The target is a bacterial methylated-DNA--[protein]-cysteine S-methyltransferase, possibly a single domain of it.

Target sequence: MILKGTKFQLKVWKYLKSIPKGELRTYSQVAIAIKKPKAVRAVANAIGKNPYAPKIPCHRVIRSDGSLGGYSGKGGINTKRKLLKLEGILL

Starting nanobody, numbered sequentially along the chain: QWQLVESGGGLVQAGGSLRLSCTASGFTVSEASMGWYRQTAGNEREWVAFITRSGTPYYADSVKGRFTISRDNAKNTVYLQMNSLKPEDTAVYYCAALDADIGKESWGQGTPVTVSS

The two are predicted to dock like this:
């Protein structure tokens, strides 16, 4: 799979691919994982621009308060909730 | 038929601790994902903690470091250990279970917790 995006977007999306089914990360945890801990807003923007959902699993990233945030794939937040439920996560 | 019964709620002073229990019948807790949720009057239910089938815990930021979710398979029970309680933790606490393989979701009746200043 050939990914097209900025260097920053690719770094974010590459990390998202590594999140296992049934696991969650917060936007801050993604920022820390890519060694850009102060770039949480930029991480959220890159996640929101993911054109490869659900293959790149942006649905596994949530806000730190447990709210879903957004979902860039078809069907928006309702699809994100459904995907998480299929993965055994009830939020 | 899946049933969840919460217990352990009550009145406690700020800074105190409570341990909530959620005992399951009709299924084994290790076969489901389990969570704790809370609700105050006039507000939407708020997620508190969640433990996956594999045993991985997740917490809302408002309770991280203070609350611990755990599972005792022998007693078919999930616990929420609540330490360093604050008045804003006052709510009715609900246990819920999800089996993603069959799409089954079940809720307990709730146990009230009041934290006084």
């Amino acid at each position: 799979m050939i990914l097209k995006g900025t260097k920053f977007q690719l770094k974010v999306w590459k990390y998202l691919k590594s999140i296992p089914k049934g696991e969650l990360r917060t936007y801050s945890q993604v920022a820390i994982a890519i060694k850009k801990p102060k770039a949480v807003r930029a991480v959220a923007n890159a996640i929101g621009k993911n054109p490869y959902a659900p293959k790149i699993p942006c649905h596994r990233v949530i806000r730190s308060d447990g709210s879903l945030g957004g979902y860039s794939g078809k069907g928006g937040i309702n699809t994100k909730r459904k995907l998480l439920k299929l993965e055994g996560i009830l939020l | 038929q899946w049933q969840l019964v919460e217990s352990g709620g009550g009145l406690v002073q700020a800074g105190g601790s409570l341990r909530l229990s959620c005992t399951a019948s009709g299924f084994t807790v290790s076969e489901a994902s389990m969570g704790w949720y809370r609700q105050t009057a006039g507000n939407e239910r708020e997620w508190v903690a969640f433990i996956t089938r594999s045993g991985t815990p997740y917490y809302a930021d408002s309770v991280k470091g203070r609350f611990t979710i755990s599972r005792d398979n022998a007693k078919n029970t999930v616990y929420l250990q609540m330490n360093s309680l604050k008045p804003e933790d006052t709510a009715v606490y609900y246990c819920a279970a999800l089996d993603a393989d069959i799409g089954k979701e079940s809720w307990g009746q709730g146990t009230p917790v009041t934290v006084s200043s």

All structures and effects on binding described here were computed, and none has been tested experimentally.

## Variant 1: positions 58, 98 and 100

Combining Y58->L in the binder's CDR2 with L98->W and A100->Y in CDR3 was predicted to be harmful. In the starting design, Y58 lay against target L24 and hydrogen-bonded to its backbone, L98 nestled among target K85, G88, I89 and L90, and A100 touched target L86. Two large rings may have crowded the end of the target helix, but the variant could not be placed reliably enough to tell.

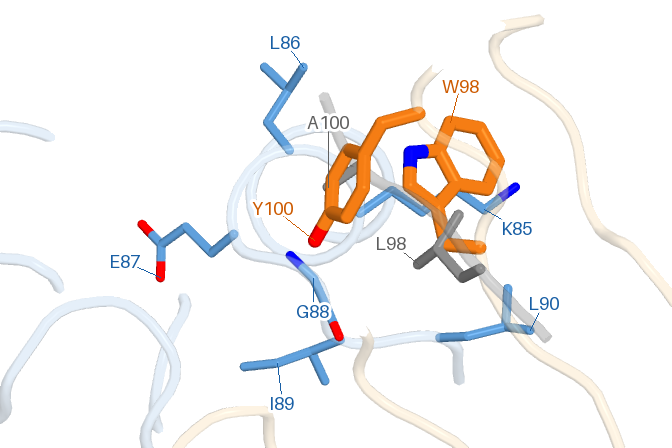
L98->W and A100->Y beside target K85 through L90, with old side chains in gray, new ones in orange and target residues in blue. Only one of the repeated predictions is pictured each time, with dashes for its possible hydrogen bonds; a bond that most other predictions lack is treated as absent in the text.

## Variant 2: positions 58, 98 and 103

Y58->F, L98->N and the CDR3 mutation G103->N were together predicted to be very harmful. They removed the hydroxyl at 58 and put an amide in leucine's largely nonpolar surroundings, while G103 had no persistent contact to lose. No dependable binding mode emerged.

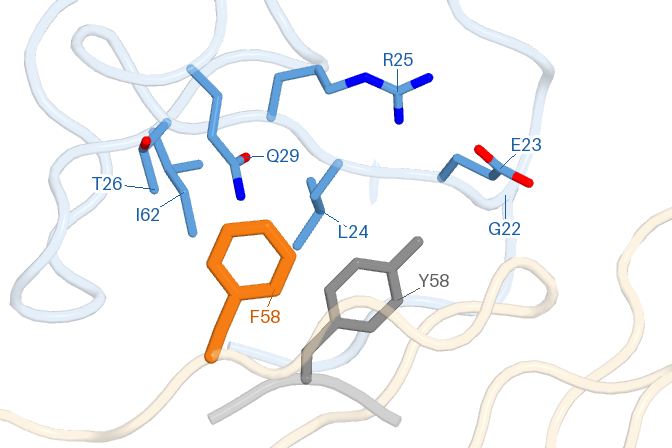
Y58->F near target E23, L24 and I62.

## Variant 3: positions 33, 96 and 100

The prediction for S33->D in CDR1, with A96->V and A100->I in CDR3, was also strongly harmful. S33 had hydrogen-bonded to the backbone of target G88, and the alanines had sat by target L90 and L86. A charge beside the backbone or the added branching could have been responsible, though the new contacts were unresolved.

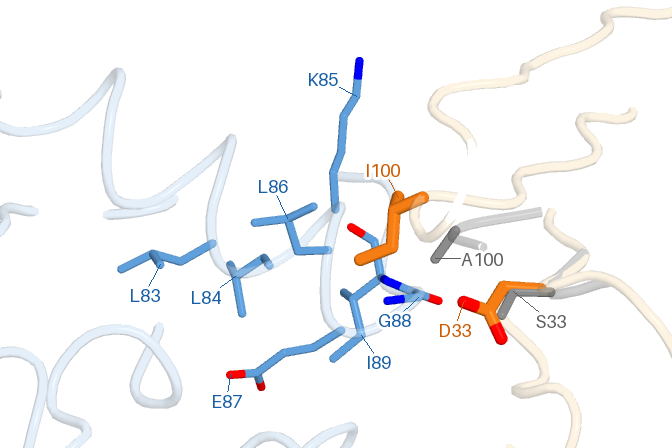
A100->I and S33->D, overlaid on the starting pose, near target L86, E87 and G88.

## Variant 4: positions 58 and 98

Pairing Y58->F with L98->Y was predicted to be harmful. The nanobody's placement became uncertain. A flat ring may fit less well than leucine against target G88, I89 and L90, although the hydroxyl at 58 was lost at the same time.

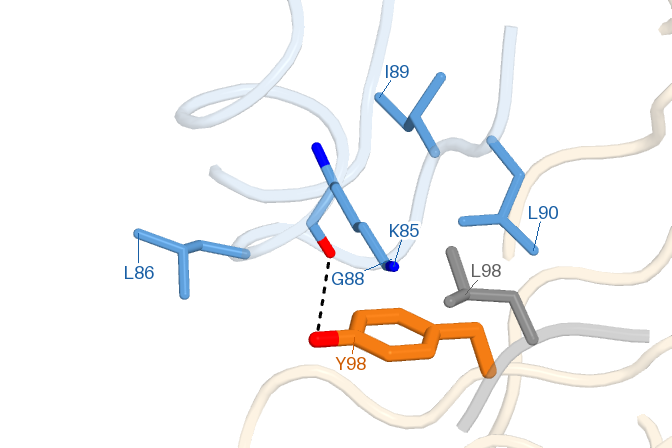
L98->Y beside target K85, G88, I89 and L90.

## Variant 5: positions 33, 50 and 58

S33->R, with F50->Y and Y58->L in CDR2, came out as harmful in the prediction. F50 had rested on target G88, I89 and L90, where an added hydroxyl might lack a partner, and arginine needs far more room than serine. Without a trustworthy complex, both explanations remained conjecture.

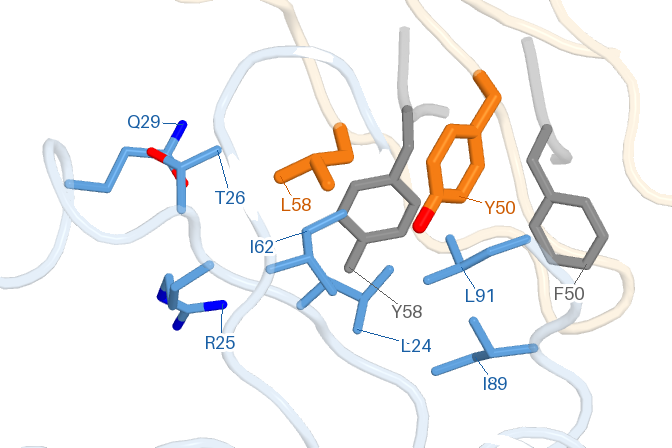
F50->Y and Y58->L with target L24, I62, I89 and L91.

## Variant 6: positions 58, 98 and 105

A strongly harmful effect was predicted for Y58->H, L98->N and E105->Q. In CDR3, E105 had formed a salt bridge with target K85 and leaned on target L90. Glutamine keeps the shape without the charge, so this poorly placed variant probably gave up that attraction along with leucine's packing.

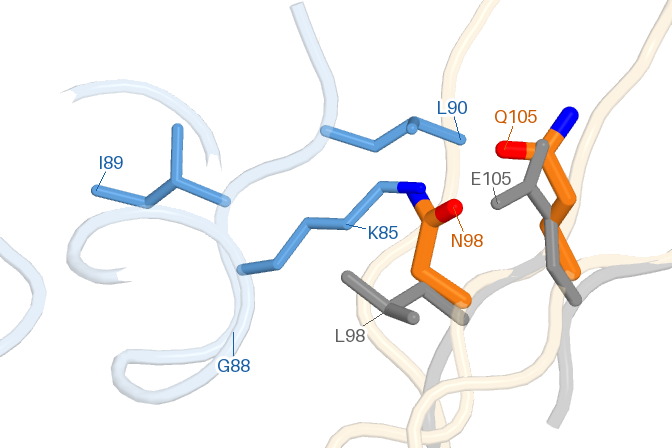
L98->N and E105->Q, superposed on the starting pose, beside target K85 and L90.

## Variant 7: positions 58 and 98

Y58->F with L98->N was predicted to be very harmful. Its contacts could not be assigned, but it showed that the large loss in variant 2 did not require G103->N. It also differed from variant 4 only at 98, suggesting that tyrosine replaced more of leucine's nonpolar surface than asparagine did.

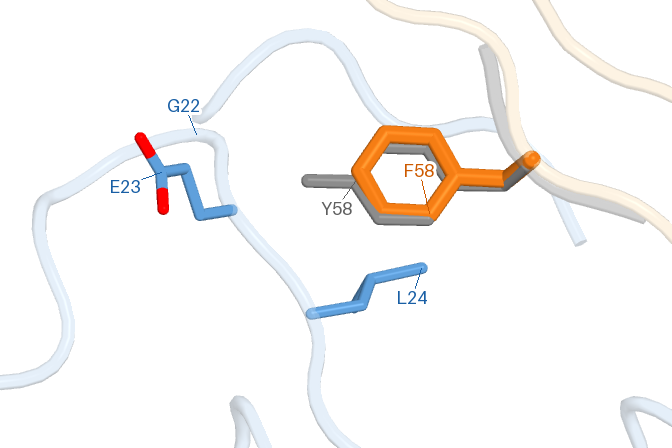
Y58->F, set onto the starting pose, by target G22, E23 and L24.

## Variant 8: positions 98 and 105

Modeling L98->S with E105->W gave a very harmful result. Serine offers little of leucine's packing surface, and tryptophan cannot form a salt bridge with target K85. No clear binding mode remained to show which mattered more.

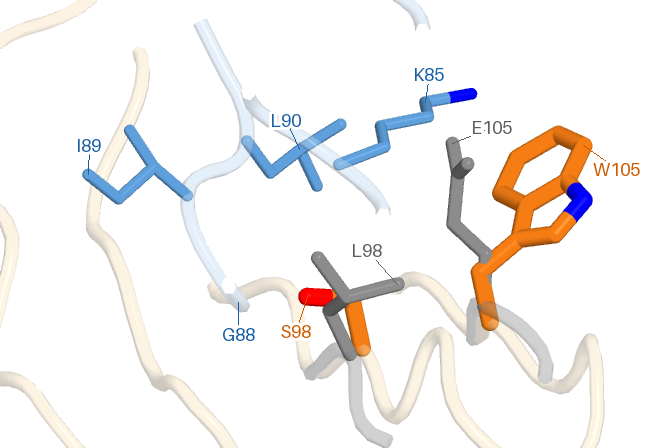
L98->S and E105->W, overlaid on the starting pose, near target K85, G88 and L90.

## Variant 9: position 33

On its own, S33->I was predicted to be very harmful. Isoleucine's side chain cannot reproduce serine's hydrogen bond to the backbone of target G88, and it adds bulk close to the main chain. Although the new geometry was uncertain, this pointed to a need for a compact polar residue.

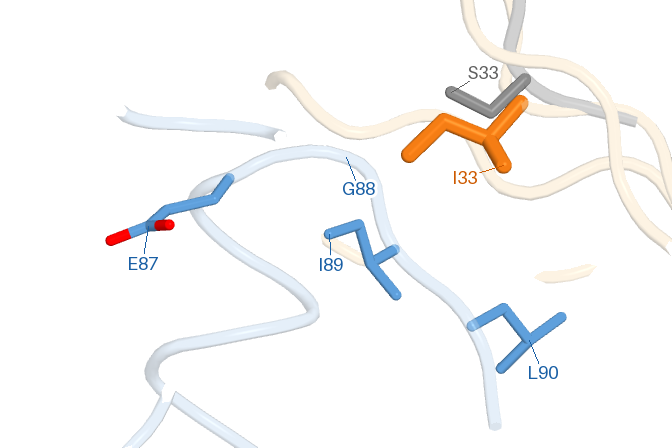
S33->I, placed on the starting pose, next to target E87 through L90.

## Variant 10: positions 33, 98 and 105

Together, S33->G, L98->Q and E105->Y were expected to be severely harmful. They removed the side chains that had hydrogen-bonded to target G88, covered the adjoining loop and paired with target K85. The model found no convincing alternative arrangement.

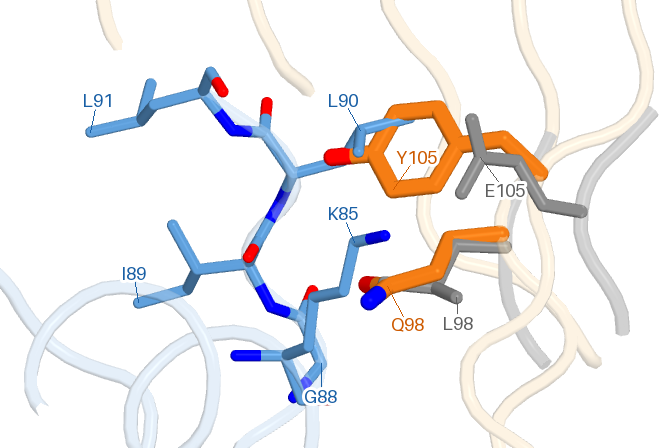
L98->Q and E105->Y, superposed on the starting pose, with target K85 and G88 through L91.

## Variant 11: position 96

The single mutation A96->E was predicted to be very harmful, leaving the starting design as the running best. A96 had only grazed target L90. Glutamate's position was not well defined, but a longer, charged side chain plausibly had neither room nor a partner beside that leucine.

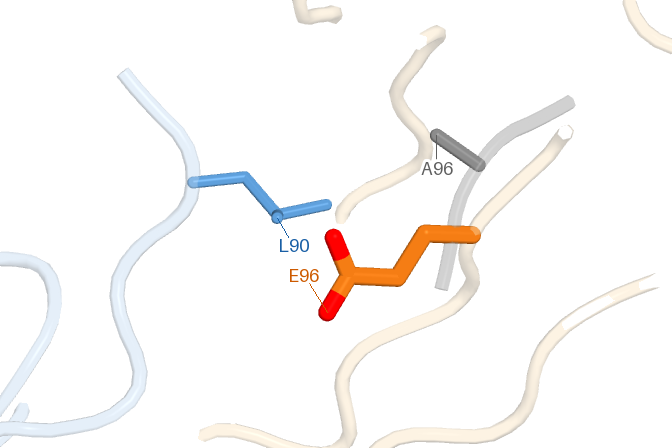
A96->E beside target L90.

## Variant 12: positions 33 and 99

S33->N with the CDR3 mutation D99->S was predicted to be helpful, and this became the running best. N33 kept the hydrogen bond to the backbone of target G88, packed against that residue and also bonded to the backbone of target G22. Its amide thus bridged two target loops. S99 brushed target G88, where D99 had made no lasting contact.

Elsewhere, binder A100 met target E87 and framework W107 met target L90. In exchange, binder F50 lost target L90, L98 lost target K85, and D61 lost a hydrogen bond to target S64. The bridge was an attractive explanation for the gain, but neither mutation was tried alone.

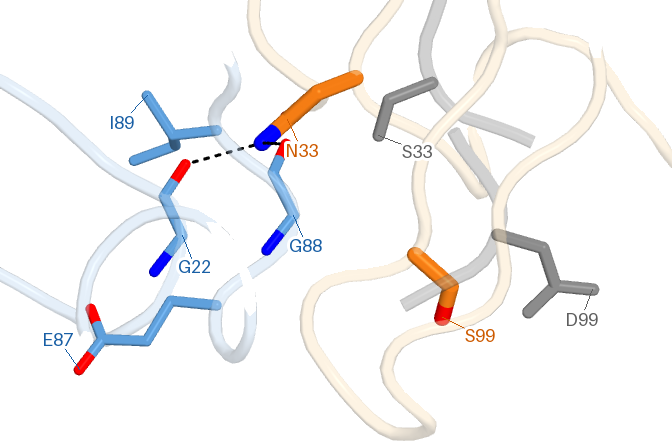
S33->N and D99->S with target G22, E87, G88 and I89.

## Variant 13: positions 98 and 100

Against the new running best, L98->N with A100->P was predicted to be very harmful. L98 had been resting on target G88, and A100 on target E87. Either lost packing or proline's restricted backbone could have unsettled CDR3, and the complex was too uncertain to distinguish them.

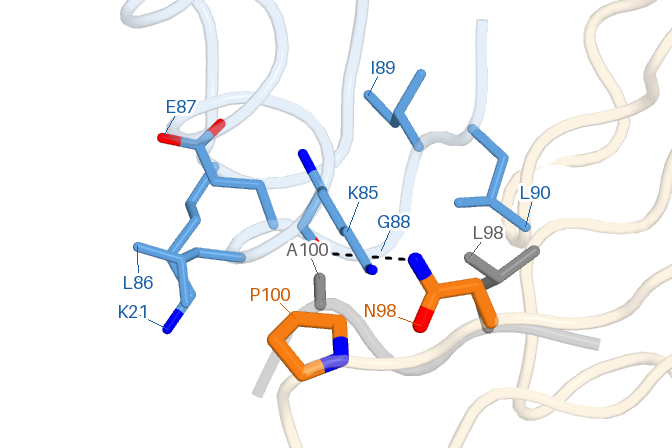
A100->P and L98->N near target K21, E87 and G88.

## Variant 14: positions 52 and 98

For T52->N in CDR2 with L98->N, the computed effect was again strongly harmful. T52 had hydrogen-bonded to target E23, and whether asparagine could do so was unresolved. Since every variant carrying L98->N had fared this badly, the result said little about position 52.

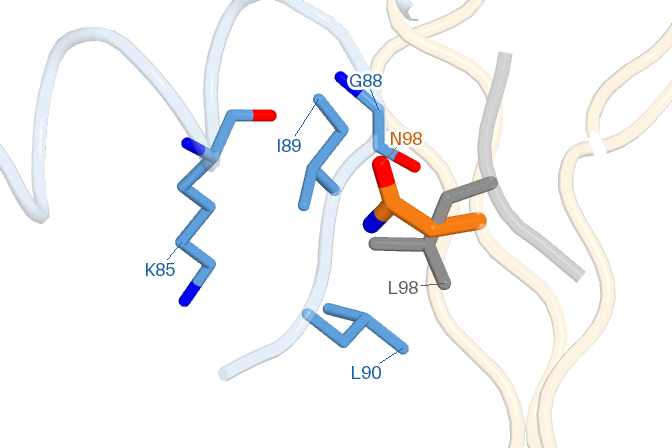
L98->N beside target K85, G88, I89 and L90.

## Variant 15: positions 33, 58 and 103

The reversion N33->S, made with Y58->F and G103->S, was predicted to be harmful. S33 still bonded to target G88 but no longer reached target G22. F58 stayed against target L24 without the hydrogen bond, and S103 found no stable partner. This was consistent with a useful asparagine bridge, though it did not isolate that effect.

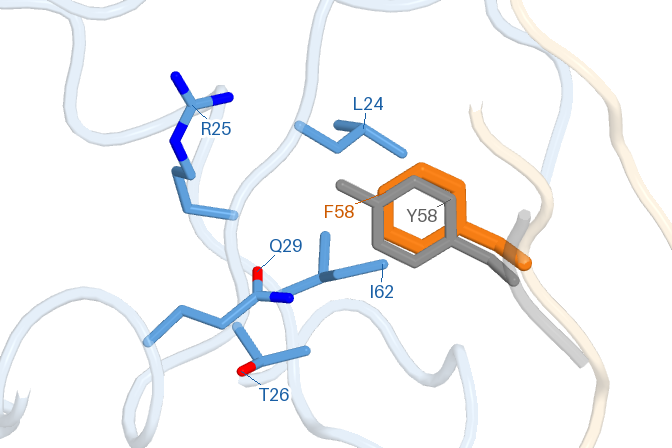
Y58->F with target L24, T26 and I62.

## Variant 16: positions 98, 99 and 103

The CDR3 mutations L98->S, S99->K and G103->R were jointly predicted to be harmful. L98 and, faintly, S99 had touched target G88. Shrinking the leucine or bringing positive charges toward target K85 may have been costly, but no reliable structure supported either reading.

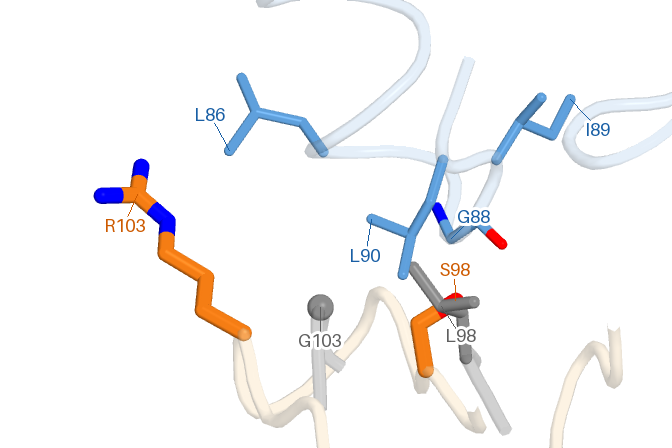
L98->S and G103->R near target L86, G88, I89 and L90.

## Variant 17: position 100

A100->P alone was predicted to be helpful and was carried into the running best. Where alanine had touched target E87, proline lay against target G22, and its backbone accepted a hydrogen bond from target K21. The ring may have favored a suitable CDR3 conformation. This also implicated L98->N in the loss seen in variant 13.

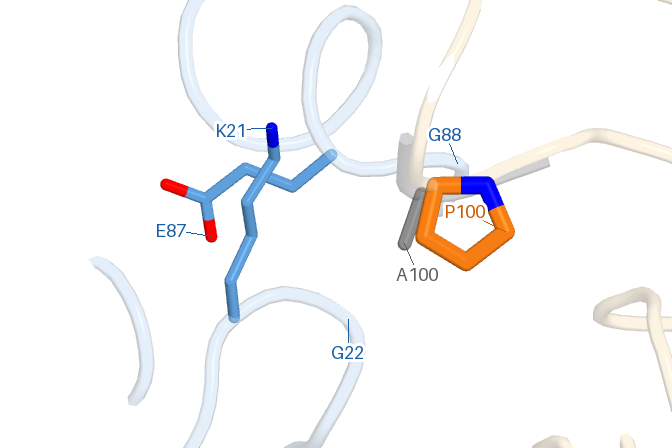
A100->P among target K21, G22, E87 and G88.

## Variant 18: positions 28, 58 and 102

T28->S in CDR1, Y58->F and I102->T in CDR3 had a helpful predicted effect, and all three entered the running best. Position 28 made no consistent contact before or after. F58 retained packing against target L24 and I62 while giving up the hydrogen bond, and T102 gained a light touch on target L86.

Binder G103 now formed a backbone-to-backbone hydrogen bond with target L86, while P100 let go of target K21 and G22. A shift of CDR3 toward the helix may explain the gain, but no single mutation could be credited. The hydroxyl at 58 was evidently dispensable in this setting.

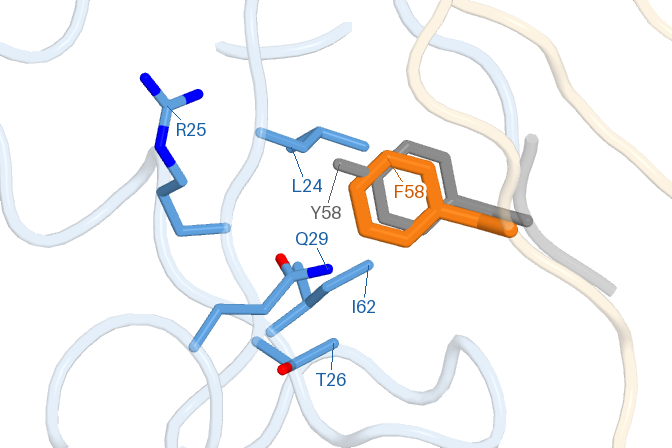
Y58->F beside target L24, Q29 and I62.

## Variant 19: position 98

By itself, L98->E was predicted to be very harmful and was not kept. Leucine had covered target G88 and L90. The variant had no well-defined placement, but a carboxylate there would probably shed water without adequate compensation.

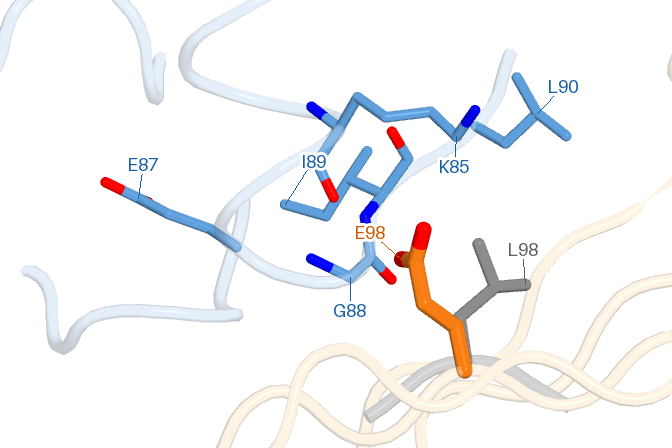
L98->E, overlaid on the running best's pose, near target K85, G88 and L90.

## The final design

Variant 18 was the best overall, carrying T28->S, S33->N, Y58->F, D99->S, A100->P and I102->T. It was predicted to be far better than the start, with moderate confidence in its interface.

Final sequence: QWQLVESGGGLVQAGGSLRLSCTASGFSVSEANMGWYRQTAGNEREWVAFITRSGTPFYADSVKGRFTISRDNAKNTVYLQMNSLKPEDTAVYYCAALSPDTGKESWGQGTPVTVSS

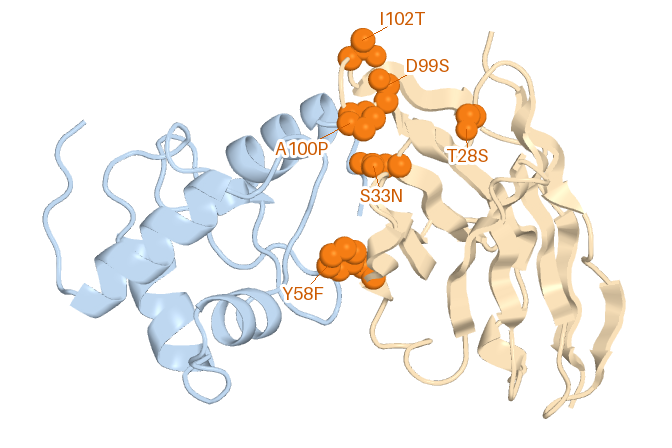
The final complex, with the target in pale blue, the binder in pale orange and side chains that differ from the start as orange spheres.

## What this target wants

The predictions favored a binder that hydrogen-bonded to exposed backbone in the target's loops and covered the nonpolar side chains nearby. At binder position 33, that meant a compact hydrogen-bond donor, with asparagine bridging target G22 and G88. Position 98 favored leucine against target G88 and L90, since every variant that replaced it did worse. Proline suited 100, and either phenylalanine or tyrosine at 58 covered target L24 and I62.

Binder Y37, W47, F50 and W107 supplied an aromatic surface for target I89 through L91. Around it, binder T52 and S54 bonded to target E23, E105 paired with target K85, and the G103 backbone met target L86, although none of these positions was tested alone.

The clearest things to avoid were a negative charge at binder 96 or 98, asparagine at 98, and a branched hydrophobic side chain at 33.